# Interface mutations in a minibinder against a Brevibacillus SCP2 domain-containing protein

The target is an SCP2 domain-containing protein from Brevibacillus.

Target sequence: MNGEGLDSLLERVAGQIQGKAYLKGITGGWERCVGIVAEDAQSRHCLRFSPGGITRAGWQEPVHLVVSGQERDLQRLFAGDELLYISARQSVTIRGPLRDQLKLDALLRLTCS

Starting binder sequence: MAERINKMEMDLFREAKGKLGVANGREAIRLKKKFTRQLSEIERFADKNKGRLTKKEYKDLKADIDSFYLWLDFIVDDIVANN

Predicted structure:
């Protein structure tokens, strides 16, 4: 594993989602903590969606949706590249209500380049 | 019952994610029609079995279905706009 760390990628993804005004239809009213668990690295992270914005945070309960897998796969998932996103989501596990999974998938895919 | 319907929705989502992940604009439009039809079948099945669901379970399953219709719109519109 090398290159950009998962925390840095999550901060960039948060900025990219916030920077796209047309995504407010998806994020508006969605107050959630998305937990990210890198099983091999034994690390835990959070993307927090709140009315004030989207921030990368340390793990804080409650966590509403959990994305878990190997660190490399999570890095590919959040890289901001459409092909890597589509490929990597086959190798991670997402747990939580379907409506939250649908929103996350739309946000990640719609912010890829 | 609720678990069964949720699995039907999750299985459909997994298939839709996969196929729409590699679709061009024309194919995405065709897939939207297909998945909308399949989603409506799941919705009818949930409605038929409403009596075997708690009020909360039914509400949650319907919210999942409504969100899925919206997801299809967002994803397909994006594919069409970029292809």
């Amino acid at each position: 594993m090398n290159g950009e760390g998962l925390d840095s990628l999550l901060e960039r993804v948060a900025g990219q989602i916030q920077g796209k005004a047309y995504l407010k239809g998806i994020t508006g009213g969605w107050e959630r903590c998305v937990g990210i668990v890198a099983e091999d690295a034994q690390s835990r992270h959070c993307l927090r969606f709140s009315p004030g914005g989207i921030t990368r945070a340390g793990w804080q309960e409650p966590v509403h949706l959990v994305v878990s897998g190997q660190e490399r796969d999570l890095q590919r998932l959040f890289a901001g590249d459409e092909l890597l996103y589509i490929s990597a989501r086959q190798s991670v596990t997402i747990r939580g209500p379907l409506r939250d999974q649908l929103k996350l998938d739309a946000l990640l895919r719609l912010t890829c380049s | 019952m609720a678990e069964r319907i949720n699995k039907m929705e999750m299985d459909l989502f997994r298939e839709a994610k996969g196929k729409l992940g590699v679709a061009n604009g024309r194919e995405a439009i065709r897939l939207k029609k297909k998945f909308t039809r399949q989603l409506s079948e799941i919705e009818r099945f949930a409605d038929k079995n409403k009596g075997r669901l708690t009020k909360k379970e039914y509400k949650d399953l319907k919210a999942d279905i409504d969100s899925f219709y919206l997801w299809l719109d967002f994803i397909v519109d994006d594919i069409v706009a970029n292809n």

None of these binders has been made or assayed; all structures and binding effects are computed predictions.

## Binder contacts along helices 1 and 3

Step 1 makes F13I. Benchmarked against the starting design, which is the initial reference, this variant ranks far lower for predicted binding. Phe13, in binder helix 1, rests against target Leu98, Leu102 and Asp105, whereas the isoleucine variant cannot be placed reliably on the target. A shorter, branched side chain probably cannot cover the surface that the ring spans.

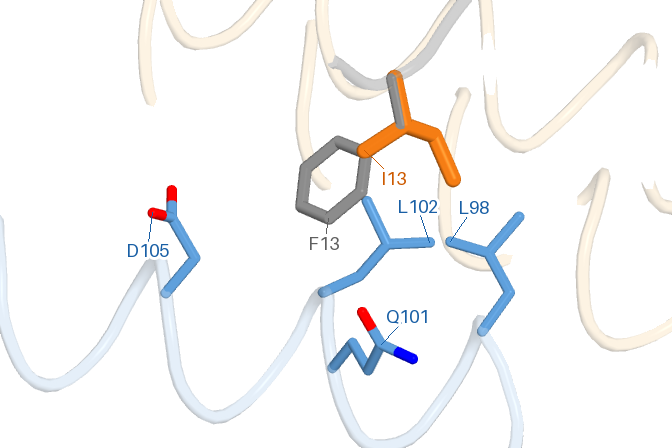
F13I overlaid on the reference pose, with the old side chain gray, the new one orange, and target Leu98, Gln101, Leu102 and Asp105 blue. The close-ups each come from a single predicted structure, whose polar contacts are dashed; the text goes by what most predictions agree on, which may be fewer bonds.

Step 2 makes A63Y, for which predicted affinity declines. Ala63, in binder helix 3, only grazes target Arg99, and tyrosine does no more despite its bulk. Binder Ile75 gains contact with target Ala106, so the contacts leave the decline unexplained.

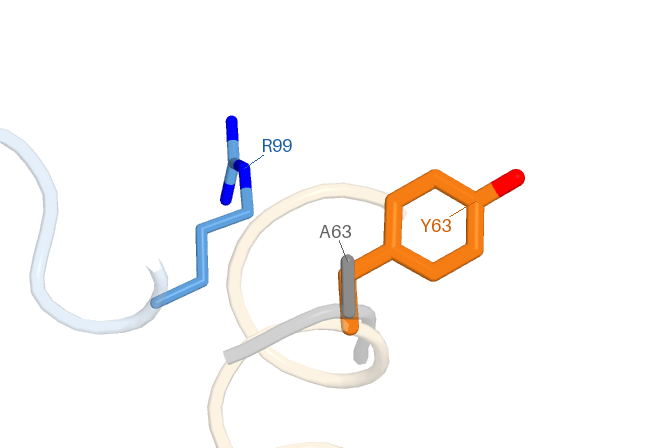
A63Y beside target Arg99.

Step 3 makes I75Q/I79D, whose affinity is estimated to be lower than that of the reference. Both helix 3 isoleucines lie against target Arg109. Binder Gln75 hydrogen-bonds to that arginine instead, while Asp79 has no persistent partner. Binder Phe74 gains contact with target Ala106 and Leu110, and binder Asp78 loses contact with Leu110. Reduced nonpolar packing around the arginine may be the cost, although the two mutations cannot be separated here.

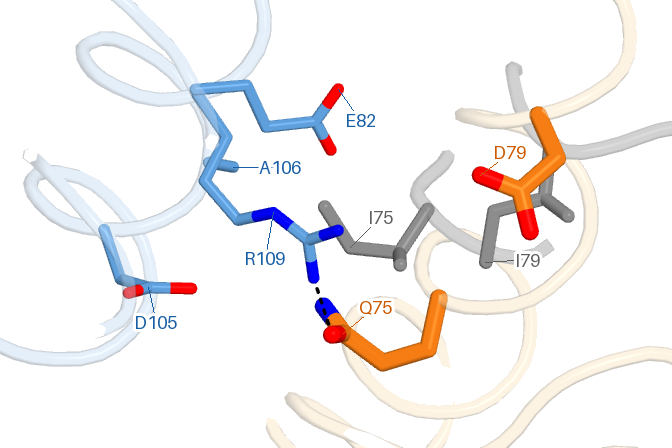
I75Q/I79D with target Glu82, Asp105, Ala106 and Arg109.

## Helix 1 at target Leu98

Step 4 makes E9L. With this mutation included, the binder is predicted to outbind the reference by a wide margin. Both side chains touch target Leu98, but leucine offers a nonpolar partner and probably avoids the cost of holding a carboxylate against a hydrophobic surface. Binder Trp71 loses its packing against target Asp105. E9L is carried forward in the new reference.

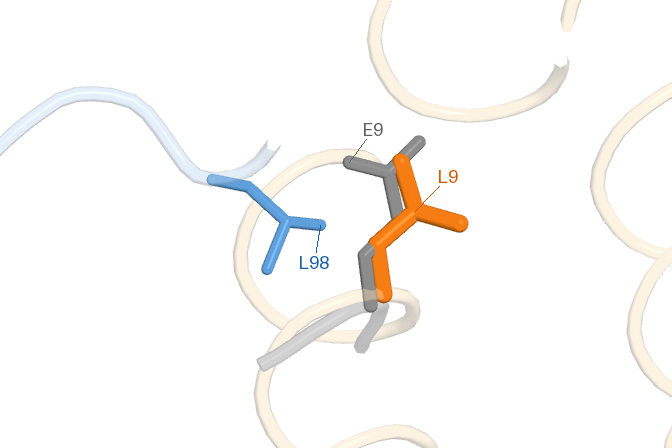
E9L beside target Leu98.

Step 5 makes M10A, and its predicted effect is to weaken binding. Binder Met10 also leans on target Leu98, while alanine keeps no lasting contact. The longer side chain seems necessary to help enclose that leucine, and Met10 stays.

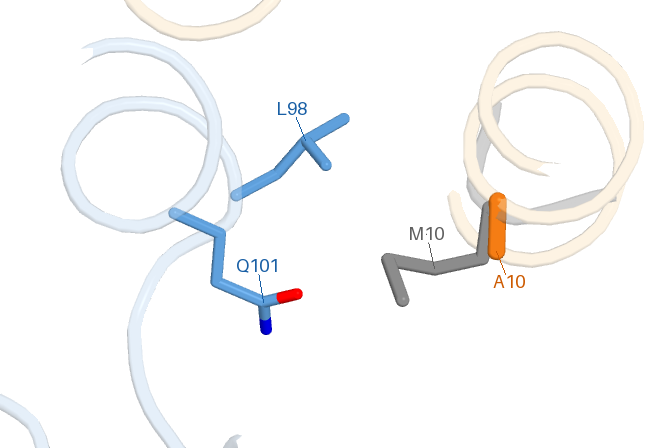
M10A with target Leu98 and Gln101.

## The target surface from Leu98 to Arg109

Step 6 makes I79Q. Against the reference, the variant ranks far lower for predicted binding. Binder Ile79 lies against target Arg109, whereas glutamine only brushes it and target Glu82. Together with step 3, this suggests that position 79 needs a nonpolar group, plausibly to cover the hydrocarbon portion of the arginine.

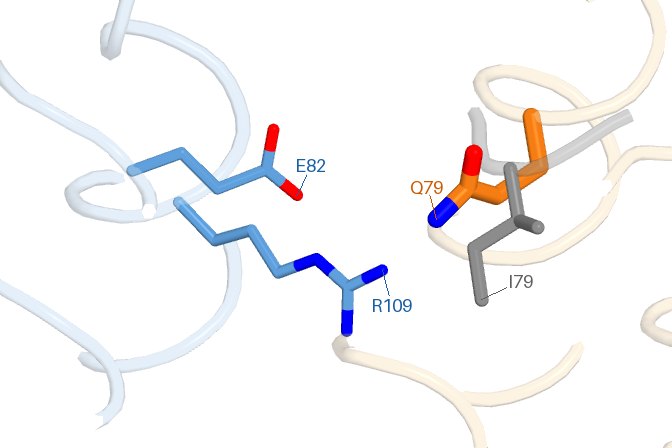
I79Q with target Glu82 and Arg109.

Step 7 makes F13Y/S67M, for which computed affinity declines sharply. Binder Tyr13 keeps the ring's contacts with target Leu98 and Leu102, and Met67 reaches target Leu102 and Lys103 as well as Arg99, the serine's partner. Binder Ala63 and Phe74 gain contact with target Arg99 and Leu110, respectively. However, target Arg109 loses its contact with binder Ile79 and its backbone hydrogen bond with binder Leu20, and binder Asp64 no longer bonds to the target Arg99 backbone. This step alone cannot assign the loss to either mutation, and the pair is not kept.

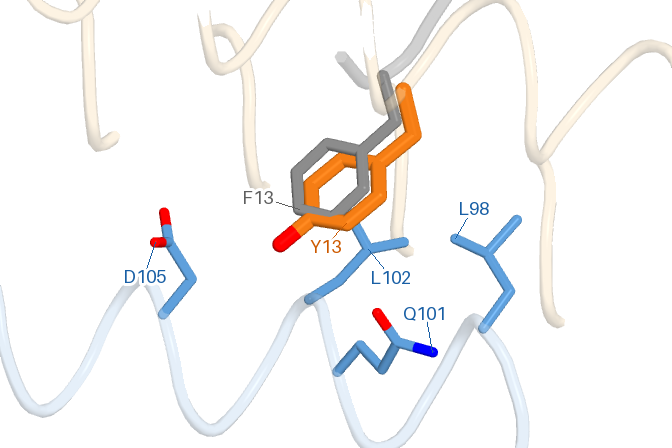
F13Y with target Leu98, Gln101, Leu102 and Asp105.

Step 8 makes M10H/D64Q, with affinity estimated to be far below that of the reference. Beforehand, binder Met10 and Asp64 both touch target Leu98, and Asp64 forms a salt bridge with target Arg99 and a hydrogen bond to its backbone. The variant yields no dependable model of the complex. Added polarity at position 10, lost charge at position 64, or both could be responsible.

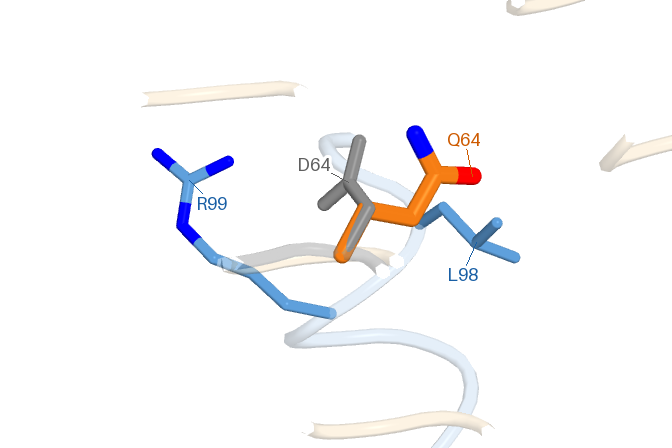
D64Q overlaid on the reference pose, with target Leu98 and Arg99.

Step 9 makes I75R. A binder carrying it is expected to fall far short of the reference. Binder Ile75 sits against target Arg109, and with arginine in its place the binding mode becomes uncertain. Exchanging a nonpolar contact for a neighbouring positive charge is a likely cause.

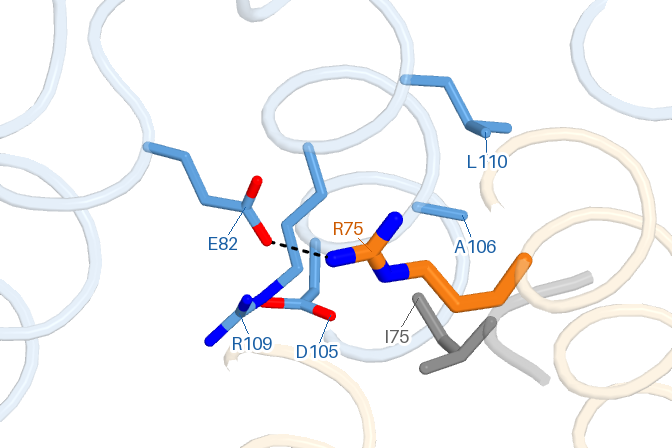
I75R with target Glu82, Asp105, Ala106, Arg109 and Leu110.

Step 10 makes G21R, and its modelled effect is to weaken binding greatly. Gly21, in binder helix 1, lies just within reach of target Ile86, Arg89 and Arg109. No trustworthy bound arrangement emerges for the variant, perhaps because a long, cationic side chain has little room beside those arginines.

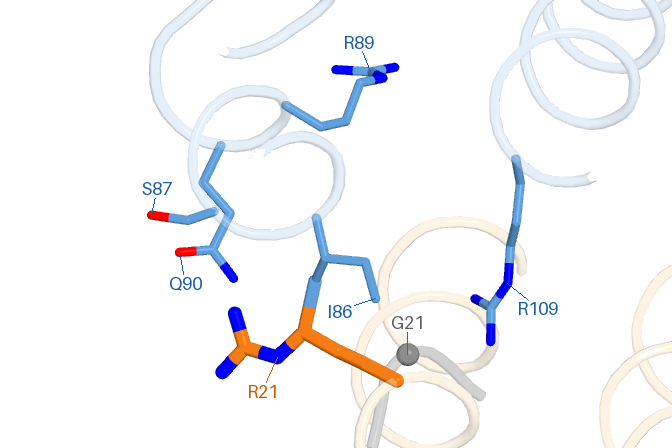
G21R with target Ile86, Ser87, Arg89, Gln90 and Arg109.

Step 11 makes I75V, which ranks far below the reference for predicted binding. Valine still meets target Arg109, binder Phe13, Lys17 and Trp71 gain packing against target Asp105, and binder Asp78 is no longer near the like charge of target Glu82. These changes do not explain the loss, but position 75 appears sensitive even to the removal of one methylene group.

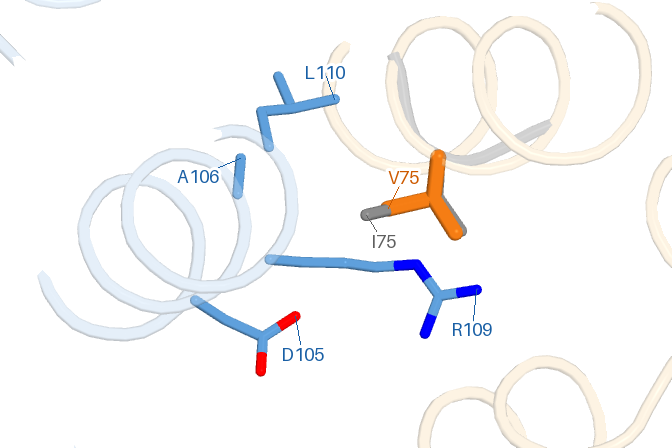
I75V with target Asp105, Ala106, Arg109 and Leu110.

Step 12 makes L9A, and predicted affinity declines. Alanine only skims target Leu98, against which binder Leu9 rests, while binder Lys17 gains contact with target Asp105. The benefit of E9L therefore seems to involve the leucine's nonpolar bulk, beyond any effect of removing the charge.

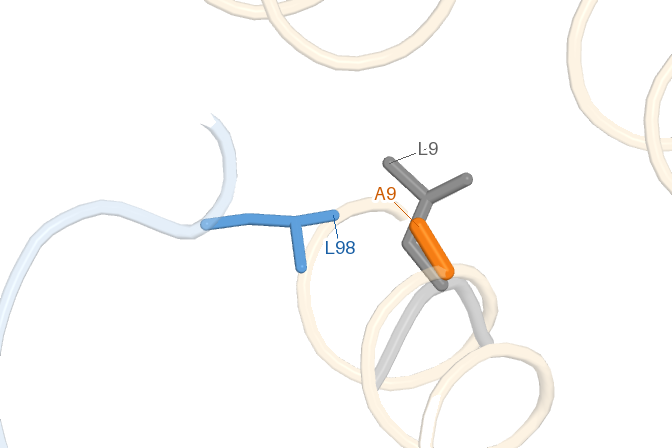
L9A beside target Leu98.

Step 13 makes F68L, whose affinity is estimated to be much lower than that of the reference. Phe68, in binder helix 3, abuts target Leu102, and the leucine variant has no well-defined placement on the target. As at position 13, an aliphatic side chain appears unable to replace the ring's size and shape.

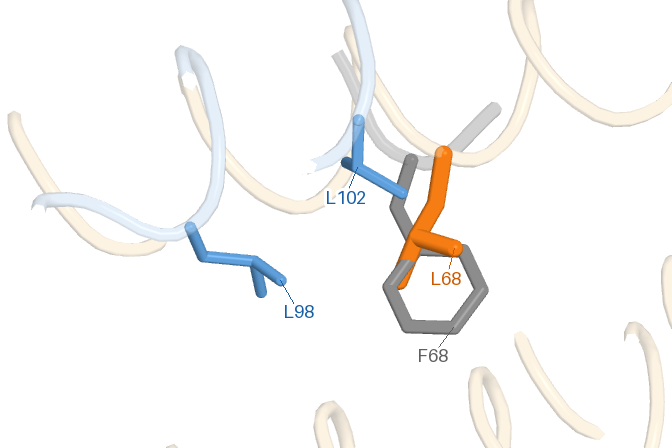
F68L with target Leu98 and Leu102.

Step 14 makes S67M alone. With it, the binder is predicted to outbind the reference. Binder Ser67 touches only target Arg99, whereas methionine extends to target Leu102 and Lys103 too. Its flexible, nonpolar chain plausibly suits both the leucine and the hydrocarbon stems of the basic residues. S67M joins E9L in the reference. The result also implicates F13Y in the loss at step 7, possibly because its hydroxyl is poorly accommodated.

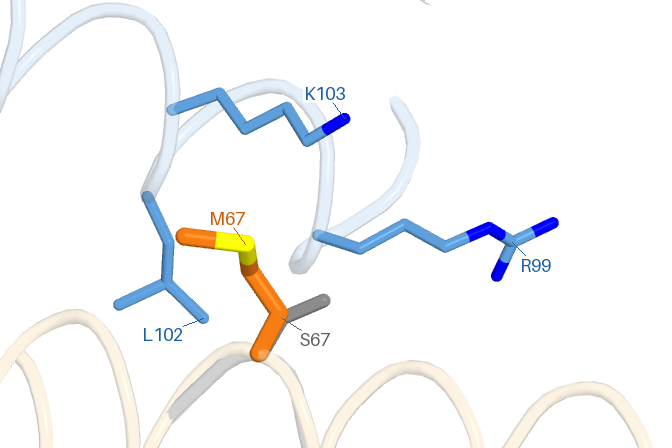
S67M with target Arg99, Leu102 and Lys103.

## Around target Ile26, Glu82 and Arg89

Step 15 makes G21M, and its predicted effect is to weaken binding severely. Where glycine makes only glancing contact, methionine presses against target Ile86, Arg89 and Gln90. Binder Lys17 loses its backbone hydrogen bond with target Arg89 and now lies near that residue's like charge. Binder Asp64 loses its bond to the target Arg99 backbone, although binder Trp71 regains packing against target Asp105. Since neutral and charged replacements both fare badly, bulk at position 21 is the likely shared problem.

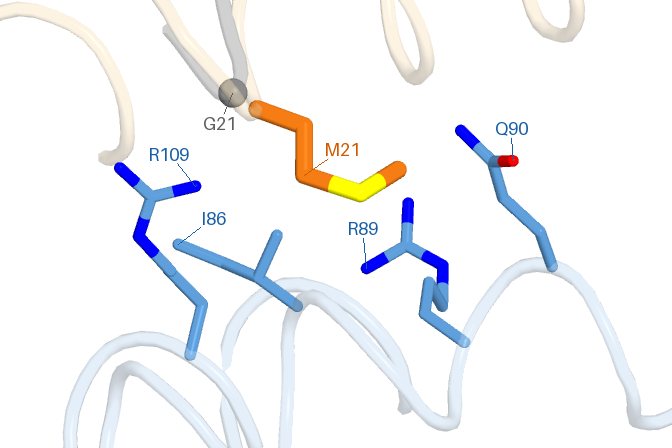
G21M with target Ile86, Arg89, Gln90 and Arg109.

Step 16 makes F74L/D78H, for which predicted affinity improves. In binder helix 3, Leu74 preserves the phenylalanine's contact with target Ile26. Binder Asp78 sits near the like charge of target Glu82, whereas His78 touches and hydrogen-bonds to that glutamate while keeping contact with target Leu110. Binder Asp64 loses its bond to the target Arg99 backbone. Replacing repulsion with a hydrogen bond is a plausible explanation, but neither mutation is tested alone. Both enter the reference.

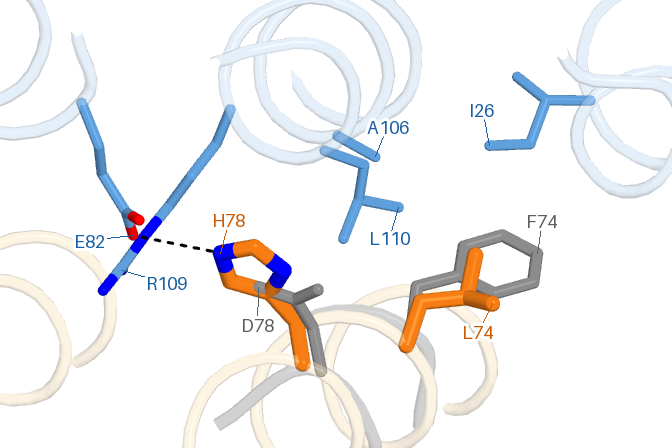
F74L/D78H with target Ile26, Glu82, Ala106, Arg109 and Leu110.

## Helix 3 at target Arg99

Step 17 makes K56E/A63E, with affinity estimated to be close to that of the reference. Binder position 56 has no consistent target contact as either residue. Binder Glu63 turns the alanine's packing against target Arg99 into a salt bridge, and binder Asp64 recovers its bond to that arginine's backbone. Another acid may add little because binder Asp60 and Asp64 already pair with the same arginine, though opposing effects of the two mutations cannot be excluded. The pair is not kept.

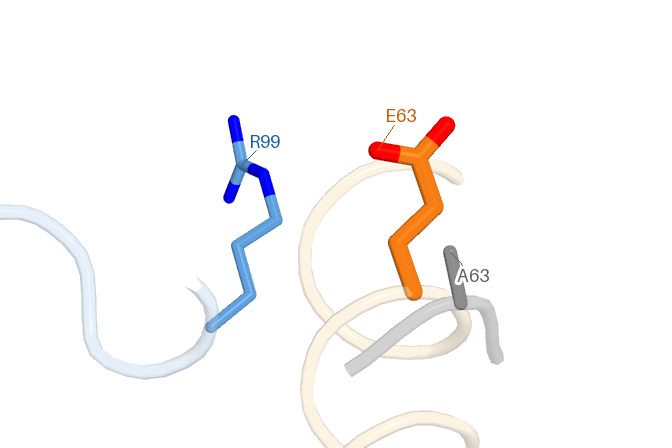
A63E beside target Arg99.

## The whole interface

The best design carries E9L/S67M/F74L/D78H. It ranks far above the starting design for predicted binding, and its interface is modelled with confidence.

Final binder sequence: MAERINKMLMDLFREAKGKLGVANGREAIRLKKKFTRQLSEIERFADKNKGRLTKKEYKDLKADIDMFYLWLDLIVDHIVANN

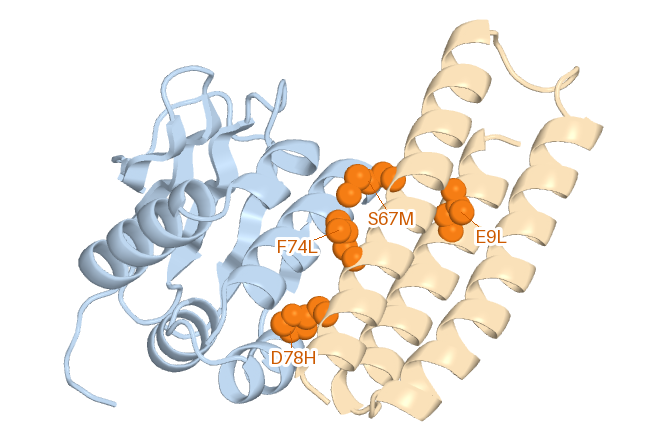
The final complex, with the target pale blue, the binder pale orange and the side chains changed by E9L/S67M/F74L/D78H as orange spheres.

The predictions favor substantial nonpolar side chains around target Leu98 and Leu102: binder Leu9, Met10 and Met67, with phenylalanine at positions 13 and 68. They also favor binder Ile75 and Ile79 against target Arg109, glycine at position 21, and the pairing of binder Leu74 at target Ile26 with binder His78 at target Glu82.

Polar contacts complete the modelled interface, although none is tested in isolation. Binder Asp60 and Asp64 supply negative charge to target Arg99, and binder Lys17 and Leu20 make backbone hydrogen bonds with target Arg89 and Arg109, respectively. Binder Trp71 hydrogen-bonds to target Asp105 while covering target Leu102 and Ala106.

In the binder, the predictions disfavor trimming positions 9, 10 or 75, replacing the rings at 13 or 68 with aliphatic groups, placing polar or charged residues at 75 or 79, and introducing tyrosine at 63 or a bulky side chain at 21.